Client: My target is the iron-only hydrogenase system regulator from Lentisphaerota, possibly just one domain of it: MAKKKKDNHIIVAIHVTDRVKQASRVQSVLTKYGGYIKTRIGLHEAKGKAASPNGLILLELVGADRCCRTVLADLNSVIGVEAKSVVFEH

My starting design is this nanobody: QVQLVESGGGLVQPGGSLRLSCAASRSISGLLYMGWYRQAPGKERESVASHSSSLGTDYADSVKGRFTISRDNAKNTVYLQMNSLKPEDTAVYYCTTLYSSSLEPSWGQGTQVTVSS

Modelled complex:
Amino acid sequence: MAKKKKDNHIIVAIHVTDRVKQASRVQSVLTKYGGYIKTRIGLHEAKGKAASPNGLILLELVGADRCCRTVLADLNSVIGVEAKSVVFEH
Amino acid sequence: QVQLVESGGGLVQPGGSLRLSCAASRSISGLLYMGWYRQAPGKERESVASHSSSLGTDYADSVKGRFTISRDNAKNTVYLQMNSLKPEDTAVYYCTTLYSSSLEPSWGQGTQVTVSS
Repeated sequence: MAKKKKDNHIIVAIHVTDRVKQASRVQSVLTKYGGYIKTRIGLHEAKGKAASPNGLILLELVGADRCCRTVLADLNSVIGVEAKSVVFEH
Repeated sequence: QVQLVESGGGLVQPGGSLRLSCAASRSISGLLYMGWYRQAPGKERESVASHSSSLGTDYADSVKGRFTISRDNAKNTVYLQMNSLKPEDTAVYYCTTLYSSSLEPSWGQGTQVTVSS
């Protein structure tokens, strides 16, 4: 008997080419979908004081099977942001 | 899988106008996102115009007021109207789209825009 009651695990990778300039716009999108975000990890080059303006954000989404593509669309519509997803089915 | 083909690029003098077209191999009425990027020689690719169905339209500061993204669903085509062109707009321009059936955007092959005297 199949037990089909668990959400897919969805990972969204977000590349930001000017994270200082775009931080508030990206955060607004993340706030809009905050109910679906289980985990958020920010990655950036932190070597010395000459940190890169580029950044990488990883999200783990839950309960987002219907809205994952809308999340991607909104993120990609922010200038300087490119977002992609990976889905692990359960 | 959608194929995107850009056209409408060319050589134009400063102050001129061009309209880029991006023909899609399938209906664009279901697009969640459409956008235009450009890449000048020796530079990273940068987004210049975008639209999502829920957040609307956004433009890079360098092109605001001069460029307009639009679409014609009947022709399955996304457009970039470029007015008041400057030499710094010289680049290969790429169309990108995201359908509700896809997990990442699709990209065209690009069209060259050259703004020069």

How does it sit?

Consultant: Nothing here has been made or tested; the structures and binding effects are all predictions. Numbering runs sequentially along each chain, not by an antibody scheme.

The binder's CDR1 and CDR3 lie against the target helix carrying R69, L72 and A73, while CDR2 hydrogen-bonds to target D74 and S77. Binder R45, D58 and D61 form salt bridges with target E82, R25 and K21, respectively. From here on, mutated residues are the binder's and their partners are the target's.

Client: Summarise the binding consequence of S54G with S102V.

Consultant: Greatly reduced binding is predicted, with no reliable pose. S54 hydrogen-bonds to K32 and D74, and glycine removes its hydroxyl. S102 bonds to R69 through backbone, which valine retains, so its role is unclear. The starting design remains the running best.

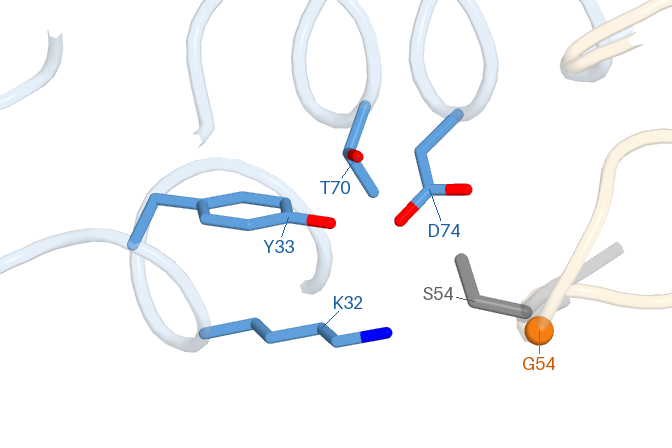
S54G on the earlier pose near target K32 and D74, with the old side chain gray, the new orange and target residues blue. Each close-up shows one of several predicted models, with close polar atoms joined by dashes; only those that persist from model to model count as bonds in the text.

Client: Is Y33T with D58A worth synthesizing for tighter binding?

Consultant: No, it is predicted to bind far worse, and no convincing complex forms. Threonine probably cannot span A73, N76 and S77 as the tyrosine ring does, and alanine gives up the salt bridge to R25. Either could be responsible.

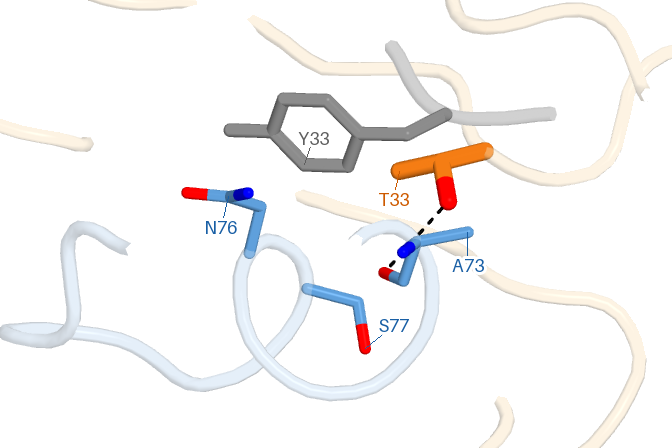
Y33T beside target A73, N76 and S77.

Client: Would Y33T with S50T count as affinity-maturing?

Consultant: No, predicted affinity erodes sharply and the placement is uncertain. The ring is lost again, while an extra methyl may crowd the spot where S50 bonds to S77's backbone. Two failures cast suspicion on Y33T without isolating it.

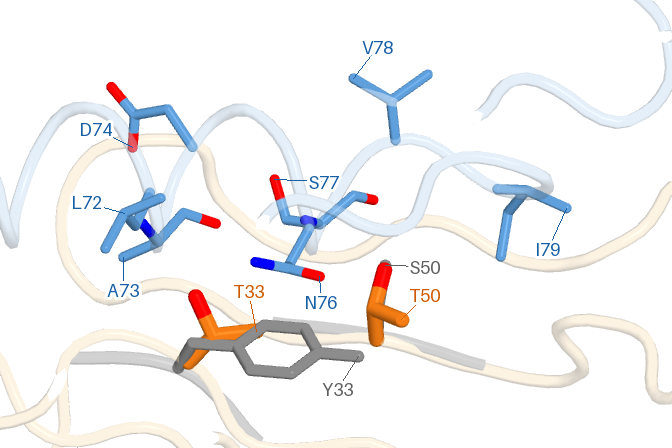
S50T and Y33T on the earlier pose near target A73, N76 and S77.

Client: Tell me if L55R with P105K compromises binding.

Consultant: It doesn't; modelled binding strengthens greatly, making this the running best. L55 merely rests against acidic D74, whereas arginine forms a salt bridge with it and hydrogen-bonds to S77. P105 has no stable contact, but lysine reaches the backbone of N76 and V81. Both plausibly help by supplying donors to target oxygens. The pose also shifts, loosening CDR1's packing.

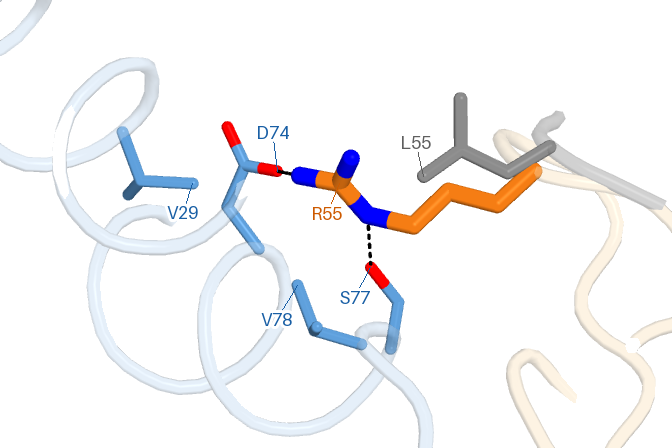
L55R near target D74, S77 and V78, with the old binder laid onto the new pose.

Client: Can S50V with K105W be regarded as beneficial?

Consultant: No, it is predicted to be very detrimental, leaving no dependable pose. Tryptophan cannot reproduce lysine's backbone bonds, which may be the main cost. Valine adds branching at S50, now lying against I79.

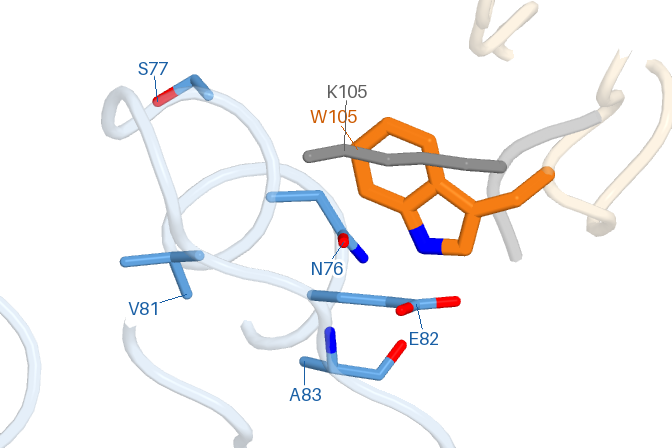
K105W on the earlier pose near target N76, V81 and E82.

Client: What is the binding consequence of L98K with S102N?

Consultant: Much weaker binding is expected. Lysine keeps leucine's contact with A73 but also meets R69, perhaps unfavorably given their like charges. Position 102 only grazes R69 either way, and the pose moves. We keep the running best.

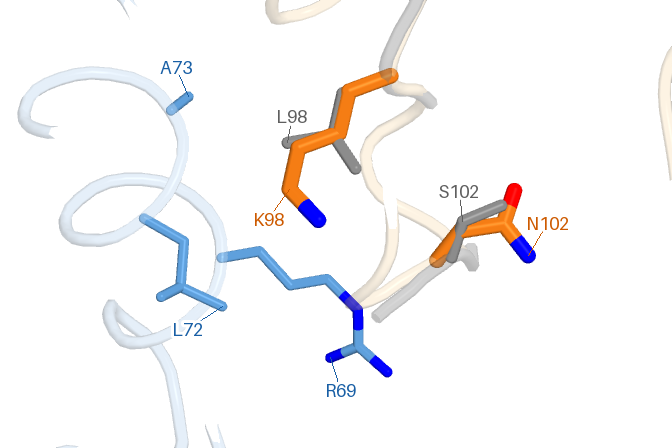
L98K and S102N near target R69, L72 and A73, with the old binder laid onto the new pose.

Client: Is S100N with L103Y worth making?

Consultant: Yes, it is predicted to bind better and becomes the running best. Leucine at 103 touches R69 and L72; tyrosine adds I10, D65, C68 and V87, hydrogen-bonds to D65 and makes a backbone bond to S85. N100 simply keeps serine's backbone bond to R69. Filling this largely hydrophobic pocket seems the likelier cause, though the pose also shifts and CDR1 regains packing.

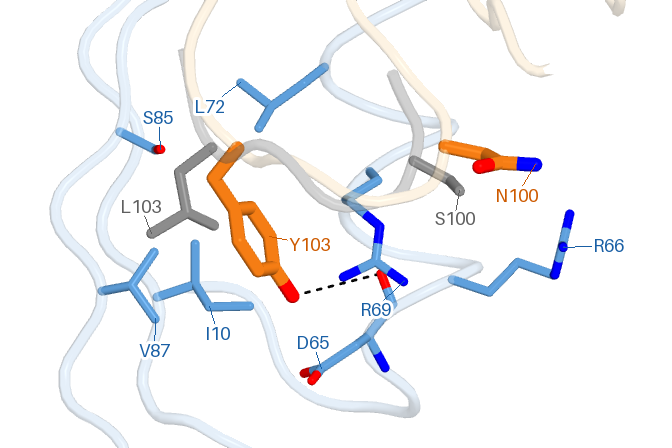
L103Y and S100N near target I10, D65, R69 and V87, with the old binder laid onto the new pose.

Client: Would L32H with S102N mature affinity?

Consultant: No, computed affinity falls steeply. Histidine gains a bond to A73's backbone but loses leucine's packing on R69, and binder Y33 slips off A73 and N76. N102 still only brushes R69, although its presence in another failure means it cannot be cleared.

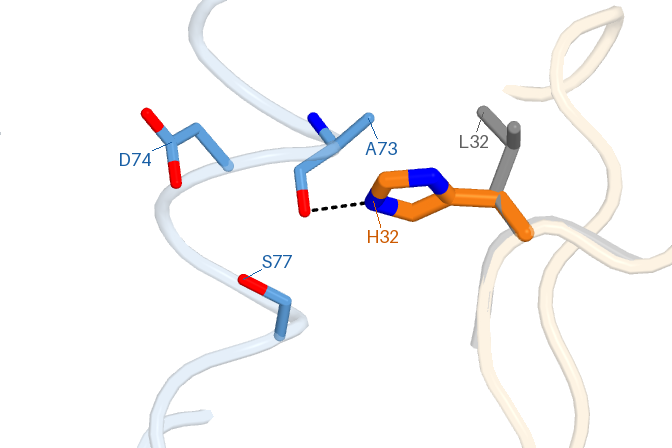
L32H near target A73, D74 and S77, with the old binder laid onto the new pose.

Client: Does D58W with K105H compromise binding?

Consultant: Yes, severely in the prediction, which finds no settled pose. D58 pairs with R25, and K105 now pairs with E82. Tryptophan and a mostly neutral histidine would forfeit both salt bridges.

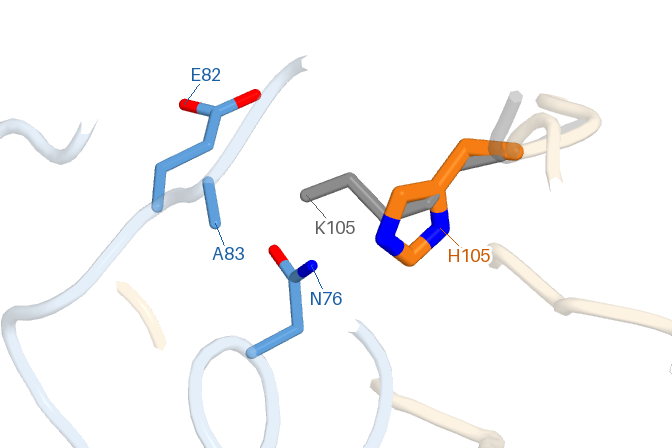
K105H on the earlier pose near target N76 and E82.

Client: Is R55N with Y103F beneficial for engaging the target?

Consultant: Yes, it is predicted to be beneficial, and both mutations carry forward. Phenylalanine keeps all the pocket packing without bonding to D65, suggesting the ring matters more than the hydroxyl. Asparagine retains contact with D74 and a bond to S77; arginine's salt bridge is already absent in the preceding pose. Binder D58 gains a bond to I79's backbone, but the contacts don't fully explain the improvement.

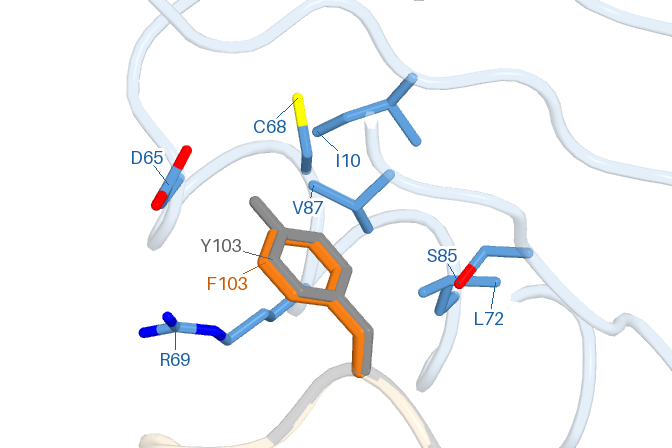
Y103F among target I10, D65, C68, L72 and V87.

Client: Summarise what S50K with S54H does to binding.

Consultant: Predicted binding is essentially unaltered, so the running best stands. Lysine trades serine's bond to S77 for backbone bonds to N76, V78 and V81. Histidine loses the bonds to target Y33 and D74 and packs against T70. Gains and losses may cancel.

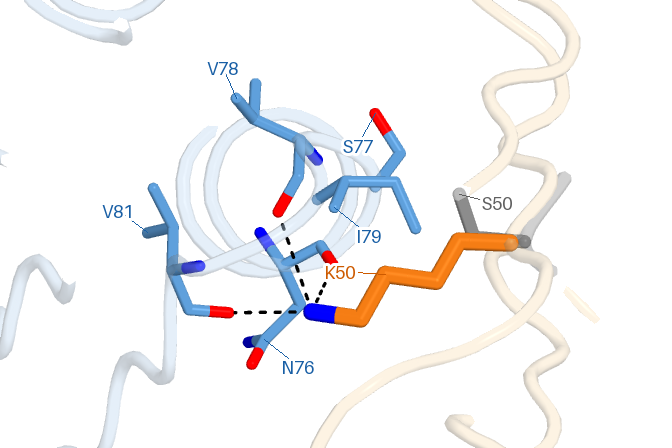
S50K beside target N76, V78 and V81.

Client: Should I synthesize L32W with D58Y for tighter binding?

Consultant: No, it is expected to bind far worse, with no credible docking. Tryptophan may be too bulky where leucine meets R69 and A73, and tyrosine removes the charge facing R25.

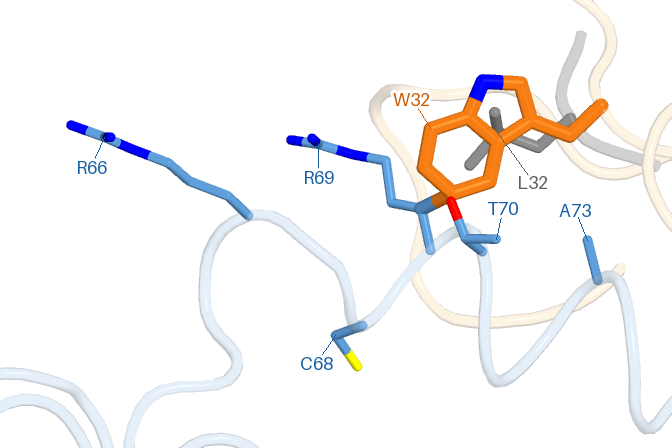
L32W beside target R69, T70 and A73.

Client: Is S52Q with S101G an affinity-maturing change?

Consultant: No, modelled affinity drops heavily and the pose is unresolved. S52 sits against A73 while bonding to D74 and S77, a space glutamine may overfill. S101 hardly contacts R69, though glycine could loosen the loop.

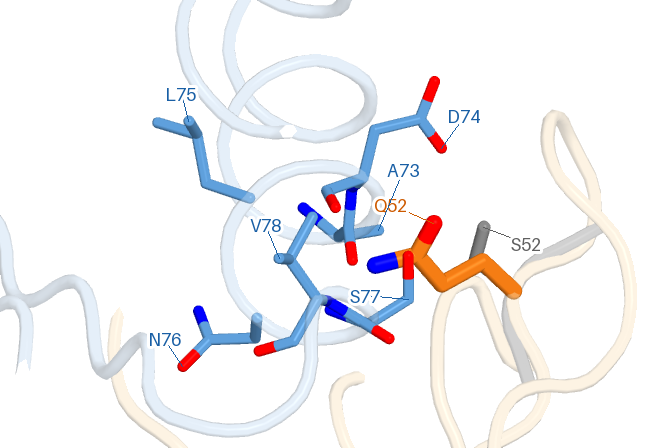
S52Q on the earlier pose near target A73, D74 and S77.

Client: Tell me whether N55R with D58Y compromises binding.

Consultant: Yes, predicted binding suffers badly, with no trustworthy placement. Arginine replaces N55 beside D74 and S77, but earlier running bests accommodate it. That points toward D58Y and the lost pairing with R25.

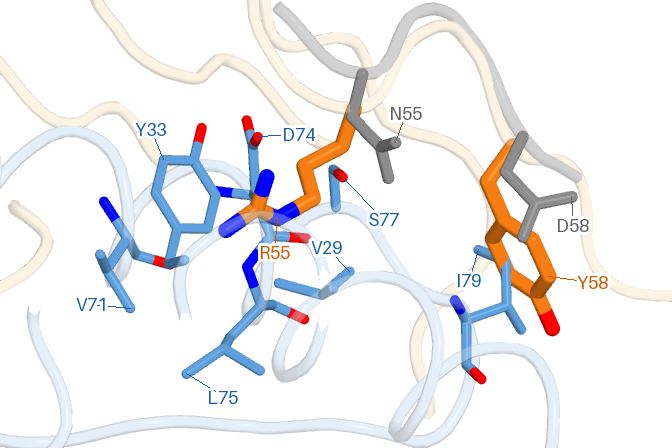
N55R and D58Y on the earlier pose near target D74, S77 and I79.

Client: Can L98M with F103I be considered beneficial?

Consultant: No, it is computed to be strongly detrimental. Methionine preserves leucine's contacts with L72 and A73 and adds R69. Isoleucine keeps only R69 and L72, losing the rest of the pocket and the S85 bond, so it is the likelier cause.

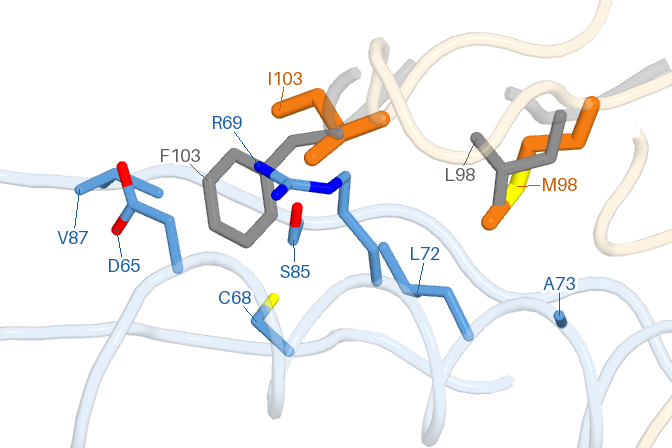
F103I and L98M near target R69, L72, A73 and V87.

Client: What is the binding consequence of S50I with F103I?

Consultant: Greatly reduced binding is predicted. I103 again leaves much of the pocket empty, supporting the need for a ring. I50 touches S77 and I79 but loses serine's hydrogen bond, which may add to the cost.

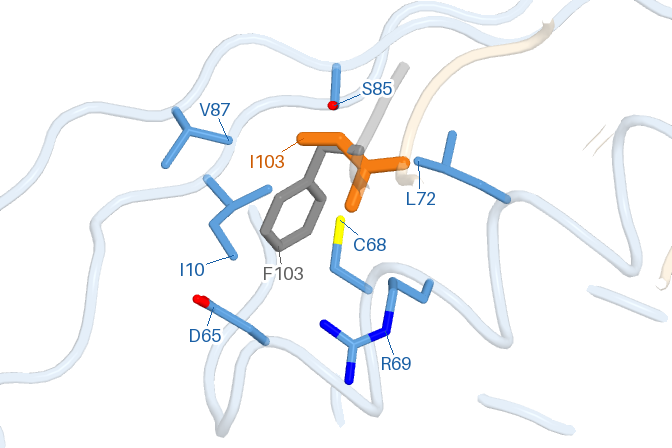
F103I among target I10, C68, L72 and V87.

Client: Which design comes out best overall?

Consultant: The one carrying L55N, S100N, L103F and P105K, with a confidently modelled interface and far better predicted binding than the start: QVQLVESGGGLVQPGGSLRLSCAASRSISGLLYMGWYRQAPGKERESVASHSSSNGTDYADSVKGRFTISRDNAKNTVYLQMNSLKPEDTAVYYCTTLYNSSFEKSWGQGTQVTVSS

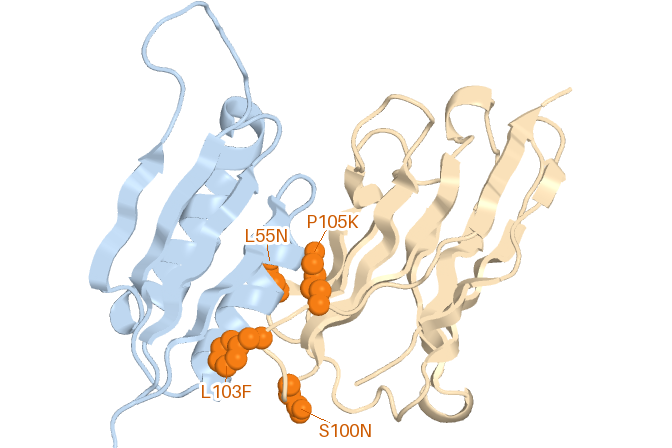
The final complex, target pale blue and binder pale orange, with side chains that differ from the start as orange spheres.

Client: So what does this target want from a binder?

Consultant: Every variant pairs two mutations, so individual roles are inferences. The predictions favor an aromatic ring at binder 103, ideally phenylalanine, in the pocket around target I10, C68, L72 and V87. They favor lysine at 105 near target N76 and E82, and aspartate at 58 facing target R25. Binder S52, S54 and N55 supply compact polar groups around target D74 and S77, while binder L32, Y33 and L98 cover the helix around target A73.

They disfavor removing the charge at 58 or 105, losing the ring at 33 or 103, and enlarging 32 or 52. At 50, branched threonine, valine and isoleucine appear only in poor variants, whereas serine and flexible lysine both seem to fit.